# Fitting a nanobody to D-aminoacyl-tRNA deacylase

The surface this nanobody covers on D-aminoacyl-tRNA deacylase is a patch where two helices give way to short loops and strands. It offers exposed backbone for hydrogen bonding, beside an isoleucine and some positively charged side chains.

Target sequence: MKLVIQRVDEGLVTVADKVVGKIGGGYVVLVGIGKNDEEKVVRAMAKKLIDLRIMADEKGKMNQSIVEVSGEILLVSQFTLYAQTAGRRPGFTQAASPDEARKLFELFVNEIRKAGVIVQTGQFGEYMKVTLTNDGPVTIILES

Starting nanobody: EVQLVESGGGLVQAGGSLRLSCVASGILSSRGRHAWYRQPPGNERDWVATIQGGLTQYADSVKGRFTVSRDNAKNTLYLQMNSLEPEDTATYYCWDGKNDIWGQGTLVTVSS

Structure prediction before any mutation:
Amino acid sequence: MKLVIQRVDEGLVTVADKVVGKIGGGYVVLVGIGKNDEEKVVRAMAKKLIDLRIMADEKGKMNQSIVEVSGEILLVSQFTLYAQTAGRRPGFTQAASPDEARKLFELFVNEIRKAGVIVQTGQFGEYMKVTLTNDGPVTIILES
Amino acid sequence: EVQLVESGGGLVQAGGSLRLSCVASGILSSRGRHAWYRQPPGNERDWVATIQGGLTQYADSVKGRFTVSRDNAKNTLYLQMNSLEPEDTATYYCWDGKNDIWGQGTLVTVSS
Repeated sequence: MKLVIQRVDEGLVTVADKVVGKIGGGYVVLVGIGKNDEEKVVRAMAKKLIDLRIMADEKGKMNQSIVEVSGEILLVSQFTLYAQTAGRRPGFTQAASPDEARKLFELFVNEIRKAGVIVQTGQFGEYMKVTLTNDGPVTIILES
Repeated sequence: EVQLVESGGGLVQAGGSLRLSCVASGILSSRGRHAWYRQPPGNERDWVATIQGGLTQYADSVKGRFTVSRDNAKNTLYLQMNSLEPEDTATYYCWDGKNDIWGQGTLVTVSS
């Protein structure tokens, strides 16, 4: 499972020029589900994301979690995180099937919401445009 | 310093309604994150609903039946529960996300 986490002042997703998910301060997270990912991995990654201390404290240091600052999370499904780029045309054979990826993505959303965090999403499988203002910038890659 | 006290639980027949209250001893932030959780008998505590600012989110099992709300003047959070089912039987807890503070809980029993 792969996450690309960007700390943001704001973020949104549009589909056909309609806003389908929008957040203020928090994280925009690209979520890749791998071929062999299991529910256990998804739950562990949700906990890792919730506990991650990259929000600024009063002194501007990365010392607070998303929970501590009442931040919001925008989750965007992104199978292209499993791109194999040895050739000019990328392959994605290590990404999960769409049905499996949707199931585990929904589990990931629910696990984060159980921590009381407001979670917005894009639309799974749609052509999406993601707009964000990266705050820092801060970008963290988490892999299982 | 914030203390939370839930009330409004009781015995209700399936299809009935209850309104739970959570009164805070300190001032609740109008933009703060607050939630309701429930613990069914013999089970783990489950998330029910979150309120933060003007945004609300619900567990799939309660969408369309439960409404979380806030009265800033009364320093009180509410959970309106409609169309109650036996599987809604649980102890319901209020949570203040900023301070990680829990109430003592209020028991809801839904009979068939």

All structures here are computed, so read every effect on binding as a prediction, not a measurement. Numbering is sequential along each chain, not an antibody scheme. Each mutant is built on the running best and compared with it, and only improvements carry forward.

## CDR1 and the target's loops

Q: What does R33F do in the binder's CDR1?

A: Predicted affinity falls sharply. R33 hydrogen-bonds to the backbone of target V67 and G116 and rests against S70, G116 and V117. Phenylalanine's ring cannot make those bonds, a plausible cause, though the mutant has no reliable pose to inspect.

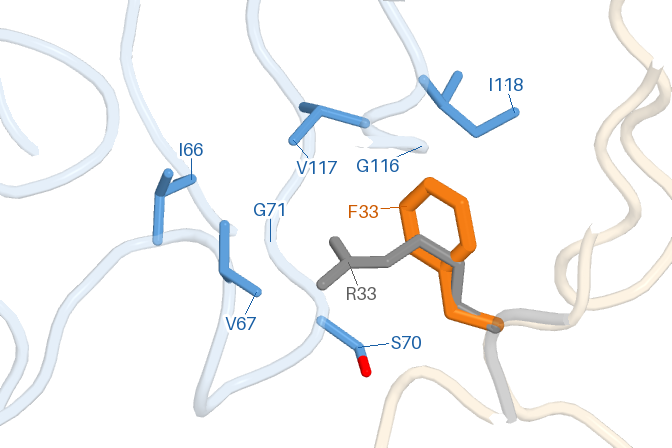
R33F overlaid on the earlier pose near target V67, S70 and G116, with the old side chain gray, the new one orange and target residues blue. In every panel, a dashed line is a polar contact in that particular model; the discussion ignores those that don't recur across predictions.

Q: How does R33L fare?

A: Predicted binding is greatly reduced. The nanobody docks differently, with L33 against target P98, F124 and G125 and a backbone-to-backbone hydrogen bond to G125. A hydrocarbon side chain seems unable to hold the original polar site.

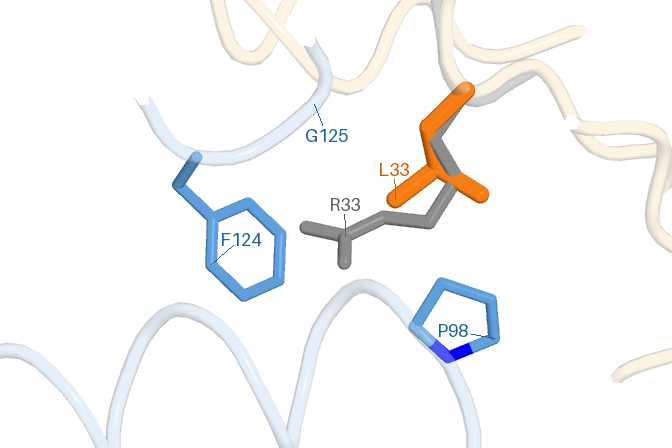
R33L near target P98, F124 and G125, with the old binder overlaid on the new pose.

Q: What about R33K?

A: Predicted binding is essentially unchanged. Lysine loses the bond to target V67 but still touches S70 and bonds to the G116 backbone, suggesting that the V67 bond is dispensable.

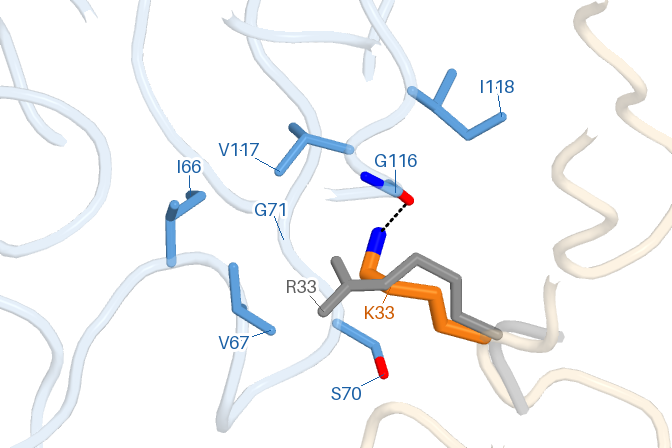
R33K beside target V67, S70 and G116.

## CDR2 and the edge of the helix

Q: What happens with Q57D in CDR2?

A: It is predicted to be very harmful. Q57 hydrogen-bonds to target R113 and the V119 backbone while lying against R113 and I118. Aspartate keeps these partners and forms a salt bridge with R113, but binder R33 loses touch with target V117, and binder T50 loses its bond to target G116. The shorter side chain may pull the interface out of alignment.

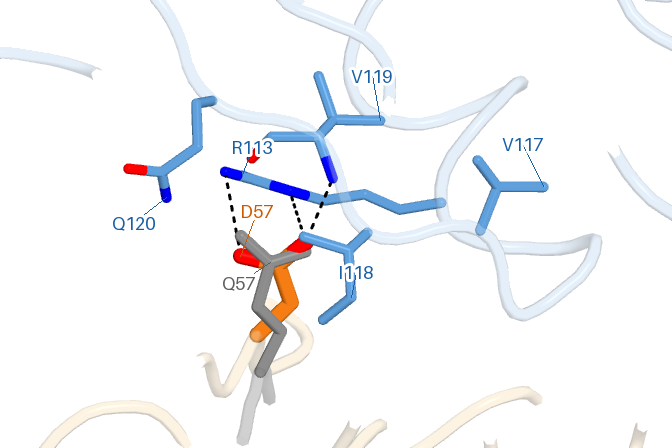
Q57D beside target R113, I118 and V119.

## Around target G116

Q: Back in CDR1, what does R33E do?

A: Predicted affinity falls steeply, and no dependable pose emerges. Arginine can donate hydrogen bonds to the backbone carbonyls of target V67 and G116, whereas negatively charged glutamate probably repels those oxygens.

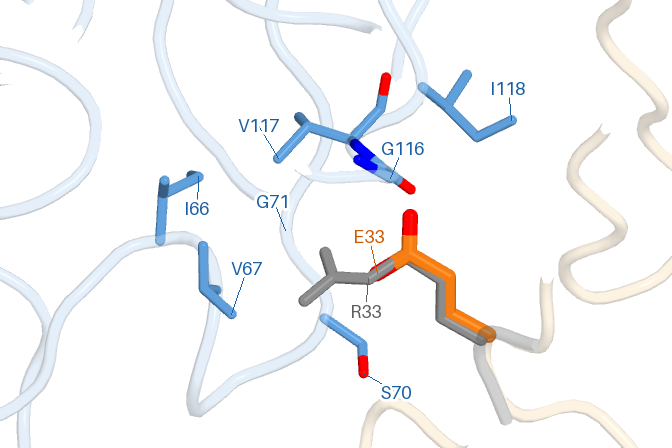
R33E overlaid on the earlier pose near target V67, S70 and G116.

Q: And R33S?

A: Predicted affinity rises, making this the running best. Serine keeps a hydrogen bond to the target G116 backbone, and its own backbone bonds to target S70, although binder T50 loses its G116 bond. A small donor may let CDR1 settle more comfortably against the loops.

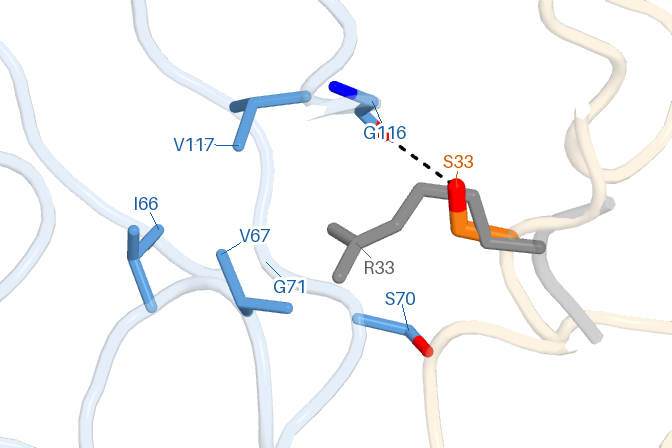
R33S beside target V67, S70 and G116.

Q: How does T50R in CDR2 fare?

A: Predicted binding is much reduced. T50 sits against target G116 and I118, but the mutant binds in another pose, with R50 against target F79 and P98. Arginine is probably too large for the original space.

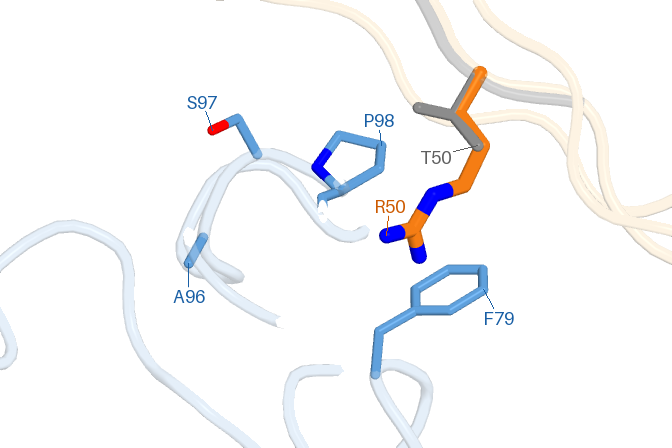
T50R near target F79 and P98, with the old binder overlaid on the new pose.

## The CDR3 side

Q: What does N99R do in CDR3?

A: It is predicted to be helpful and joins R33S in the running best. Neither asparagine nor arginine makes a lasting contact with the target, so the contacts do not explain the gain.

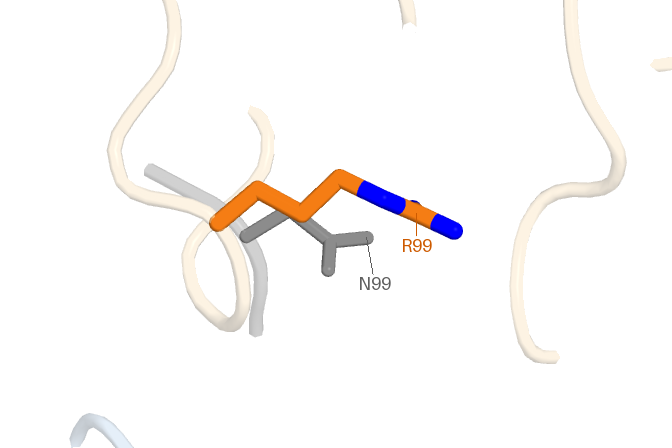
N99R, with no target residue near enough to draw.

Q: What about G97I in the same loop?

A: Predicted affinity falls a long way. G97 only grazes target V67. Isoleucine reaches target G116, but binder S33 loses its bonds to target S70 and G116, and binder W95 comes away from V67. The added bulk appears to displace its neighbours.

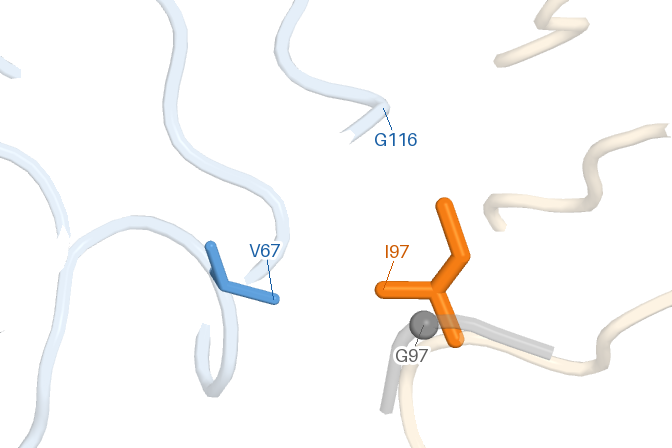
G97I beside target V67 and G116.

## Across the CDR1 and CDR2 face

Q: What happens with Q57W?

A: Predicted binding is strongly reduced, with no trustworthy pose. The large, rigid indole probably cannot reproduce glutamine's hydrogen bonds to both target R113 and the V119 backbone.

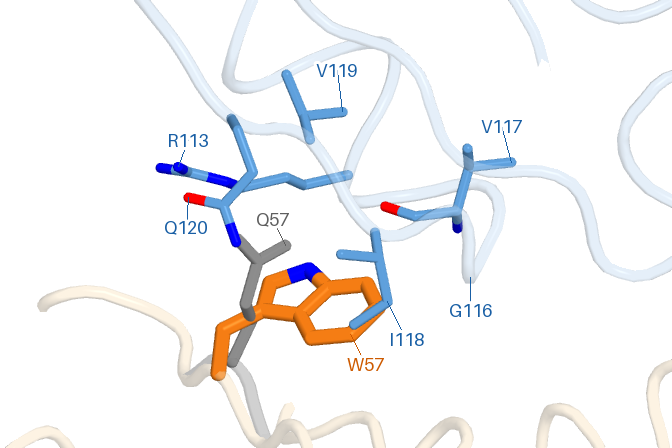
Q57W overlaid on the earlier pose near target R113, I118 and V119.

Q: What does S33R do, now that N99R is present?

A: Restoring arginine is predicted to be very harmful. It bonds to the target V67 backbone and touches S70 and V117, but lacks serine's bonds to S70 and G116. Binder T50 regains its bond to target G116, while binder W95 loses contact there. A direct bond from position 33 to G116 seems to matter more.

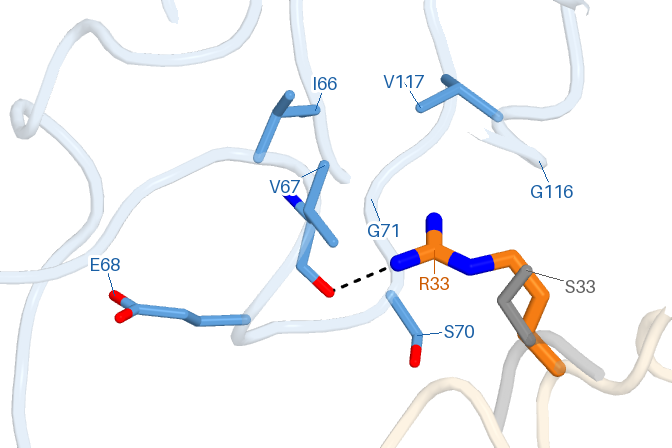
S33R beside target V67, S70, G116 and V117.

Q: How does Q57Y fare?

A: Predicted affinity falls sharply, and the binder cannot be placed with confidence. As with tryptophan, an aromatic ring seems a poor substitute for a slim, flexible amide between target R113 and V119.

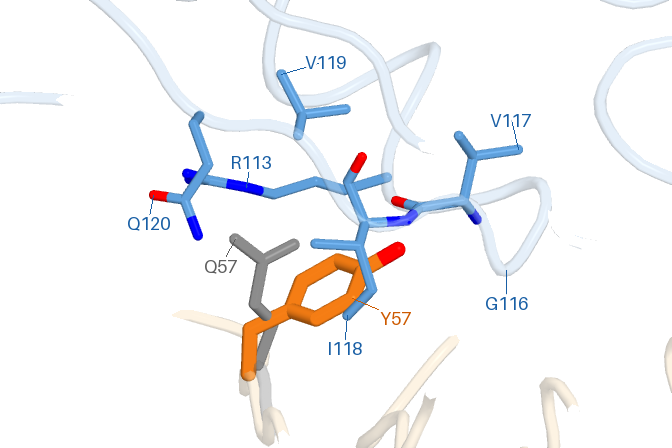
Q57Y overlaid on the earlier pose near target R113, I118 and V119.

Q: What does G32E do in CDR1?

A: Predicted binding is improved, and the running best now carries G32E, R33S and N99R. Both glycine and glutamate merely brush target S70, so the contacts leave this gain unexplained.

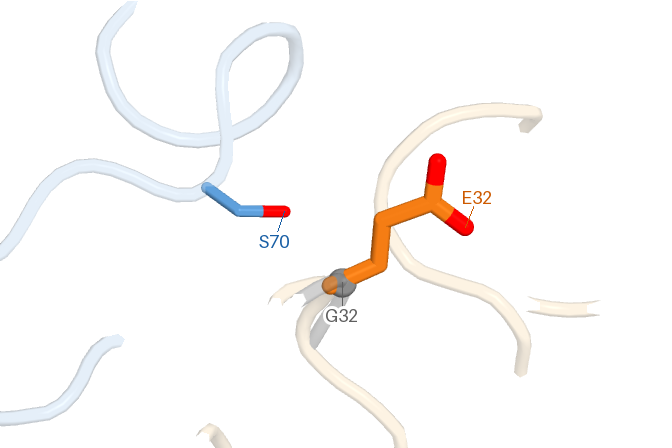
G32E beside target S70.

Q: What about T50V?

A: Predicted affinity falls heavily. Valine has a methyl where threonine has a hydroxyl, and it keeps contact with target G116 but loses I118. With size so similar, polarity may matter, even though T50 has no hydrogen bond to the target in the running best.

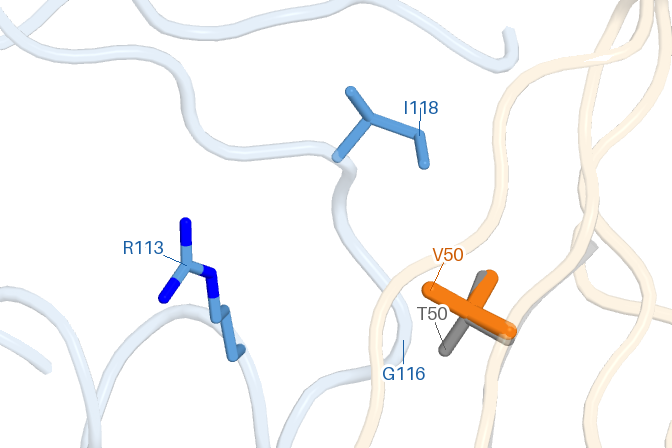
T50V beside target R113, G116 and I118.

Q: What happens with S33D?

A: Predicted binding is greatly reduced, and no reliable pose is found. Aspartate is small, but its charged side chain cannot donate a hydrogen bond to the target G116 backbone as serine can. Small size alone is apparently not enough.

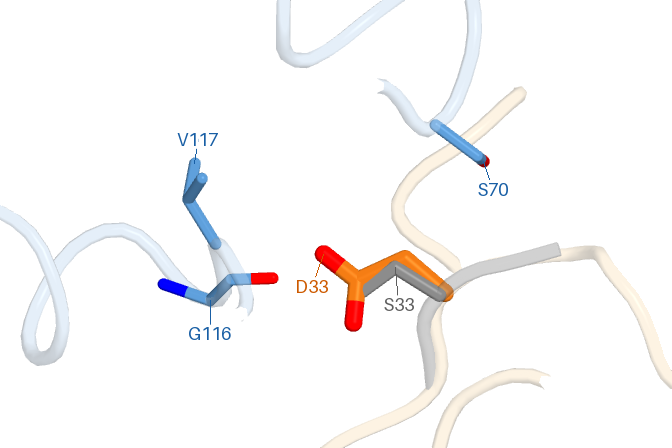
S33D overlaid on the earlier pose near target S70, G116 and V117.

## Around target I118 and G116

Q: How does T50I fare?

A: It is predicted to be harmful, though less so than valine. Isoleucine keeps target G116 and I118 and adds R113, while binder W47 gains a hydrogen bond to target N110. The extra contacts do not explain a loss, but the missing hydroxyl might.

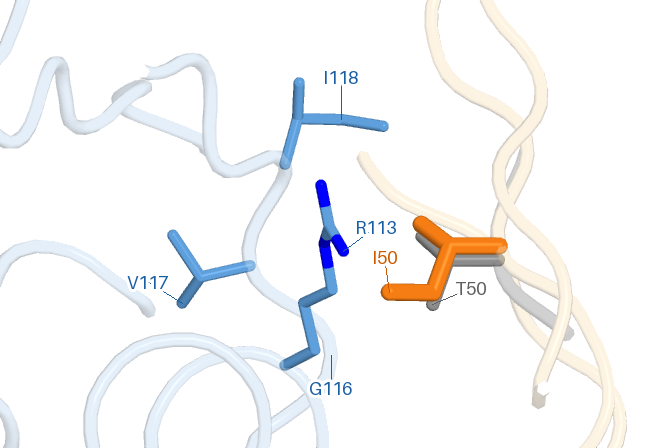
T50I beside target R113, G116 and I118.

Q: What does L55M do in CDR2?

A: It is predicted to be harmless but brings no clear gain, so leucine stays. Methionine keeps leucine's contact with target I118 and also reaches Q120. Either hydrophobic side chain seems to cover I118 adequately.

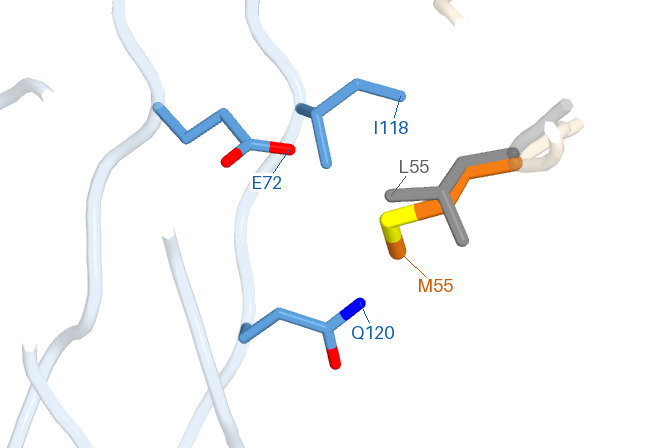
L55M beside target E72, I118 and Q120.

Q: What about G97K in CDR3?

A: Predicted affinity falls steeply. Where glycine hardly meets the target, lysine lies against V67 and G116 and bonds to the G116 backbone. However, binder S33 loses its bonds to target S70 and G116, and binder T50 comes off G116. Like isoleucine, lysine seems to crowd out more useful interactions.

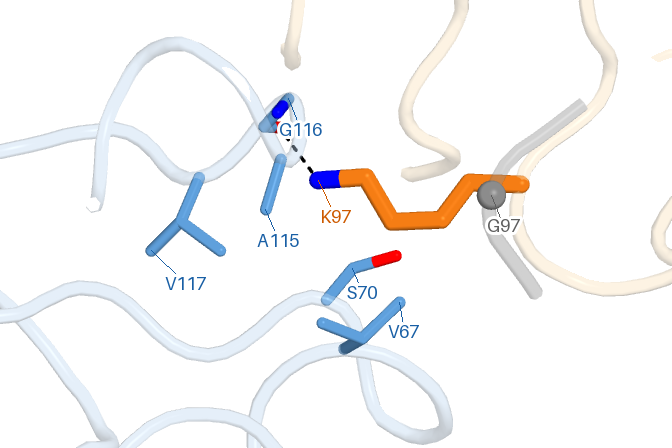
G97K beside target V67, S70 and G116.

## The whole interface

The best design overall carries G32E, R33S and N99R, and its predicted binding is greatly improved over the start.

Final sequence: EVQLVESGGGLVQAGGSLRLSCVASGILSSRESHAWYRQPPGNERDWVATIQGGLTQYADSVKGRFTVSRDNAKNTLYLQMNSLEPEDTATYYCWDGKRDIWGQGTLVTVSS

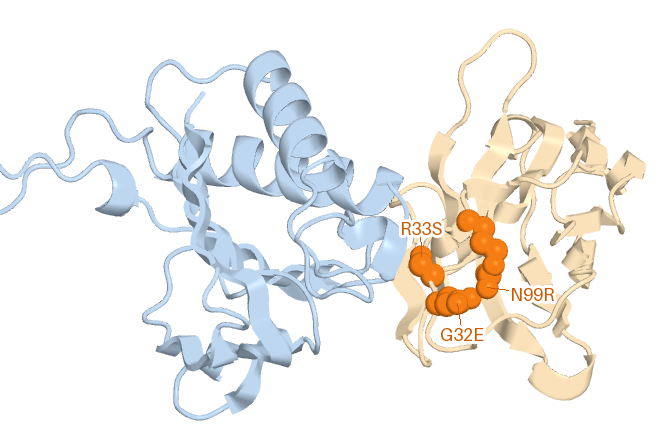
The final complex, with the target pale blue, the binder pale orange and the side chains from G32E, R33S and N99R as orange spheres.

The predictions favor a binder that hydrogen-bonds to this target's exposed backbone. Binder S33 bonds to target G116, Y37 to K114 and G116, Q52 to S70, and Q57 to V119 as well as the R113 side chain. Around these bonds, binder T50, Q52, L55 and Q57 cover target I118. Binder W47 rests on target R113 and K114, and binder W95 on target V67 and G116. The roles of Y37, W47, Q52 and W95 come from modelled contacts alone, since no mutant replaces them.

At binder position 33, the predictions favor a hydrogen-bond donor, with serine ahead of arginine or lysine. They also favor threonine at 50, glutamine at 57, glycine at 97 and either leucine or methionine at 55. Glutamate at 32 and arginine at 99 are predicted to help without forming any firm contact.

They disfavor acidic or hydrophobic side chains at 33, arginine or hydrophobic replacements at 50, aspartate or aromatics at 57, and bulk at 97. On this surface, a new salt bridge or extra packing is not expected to pay off when it disturbs the existing fit around target G116.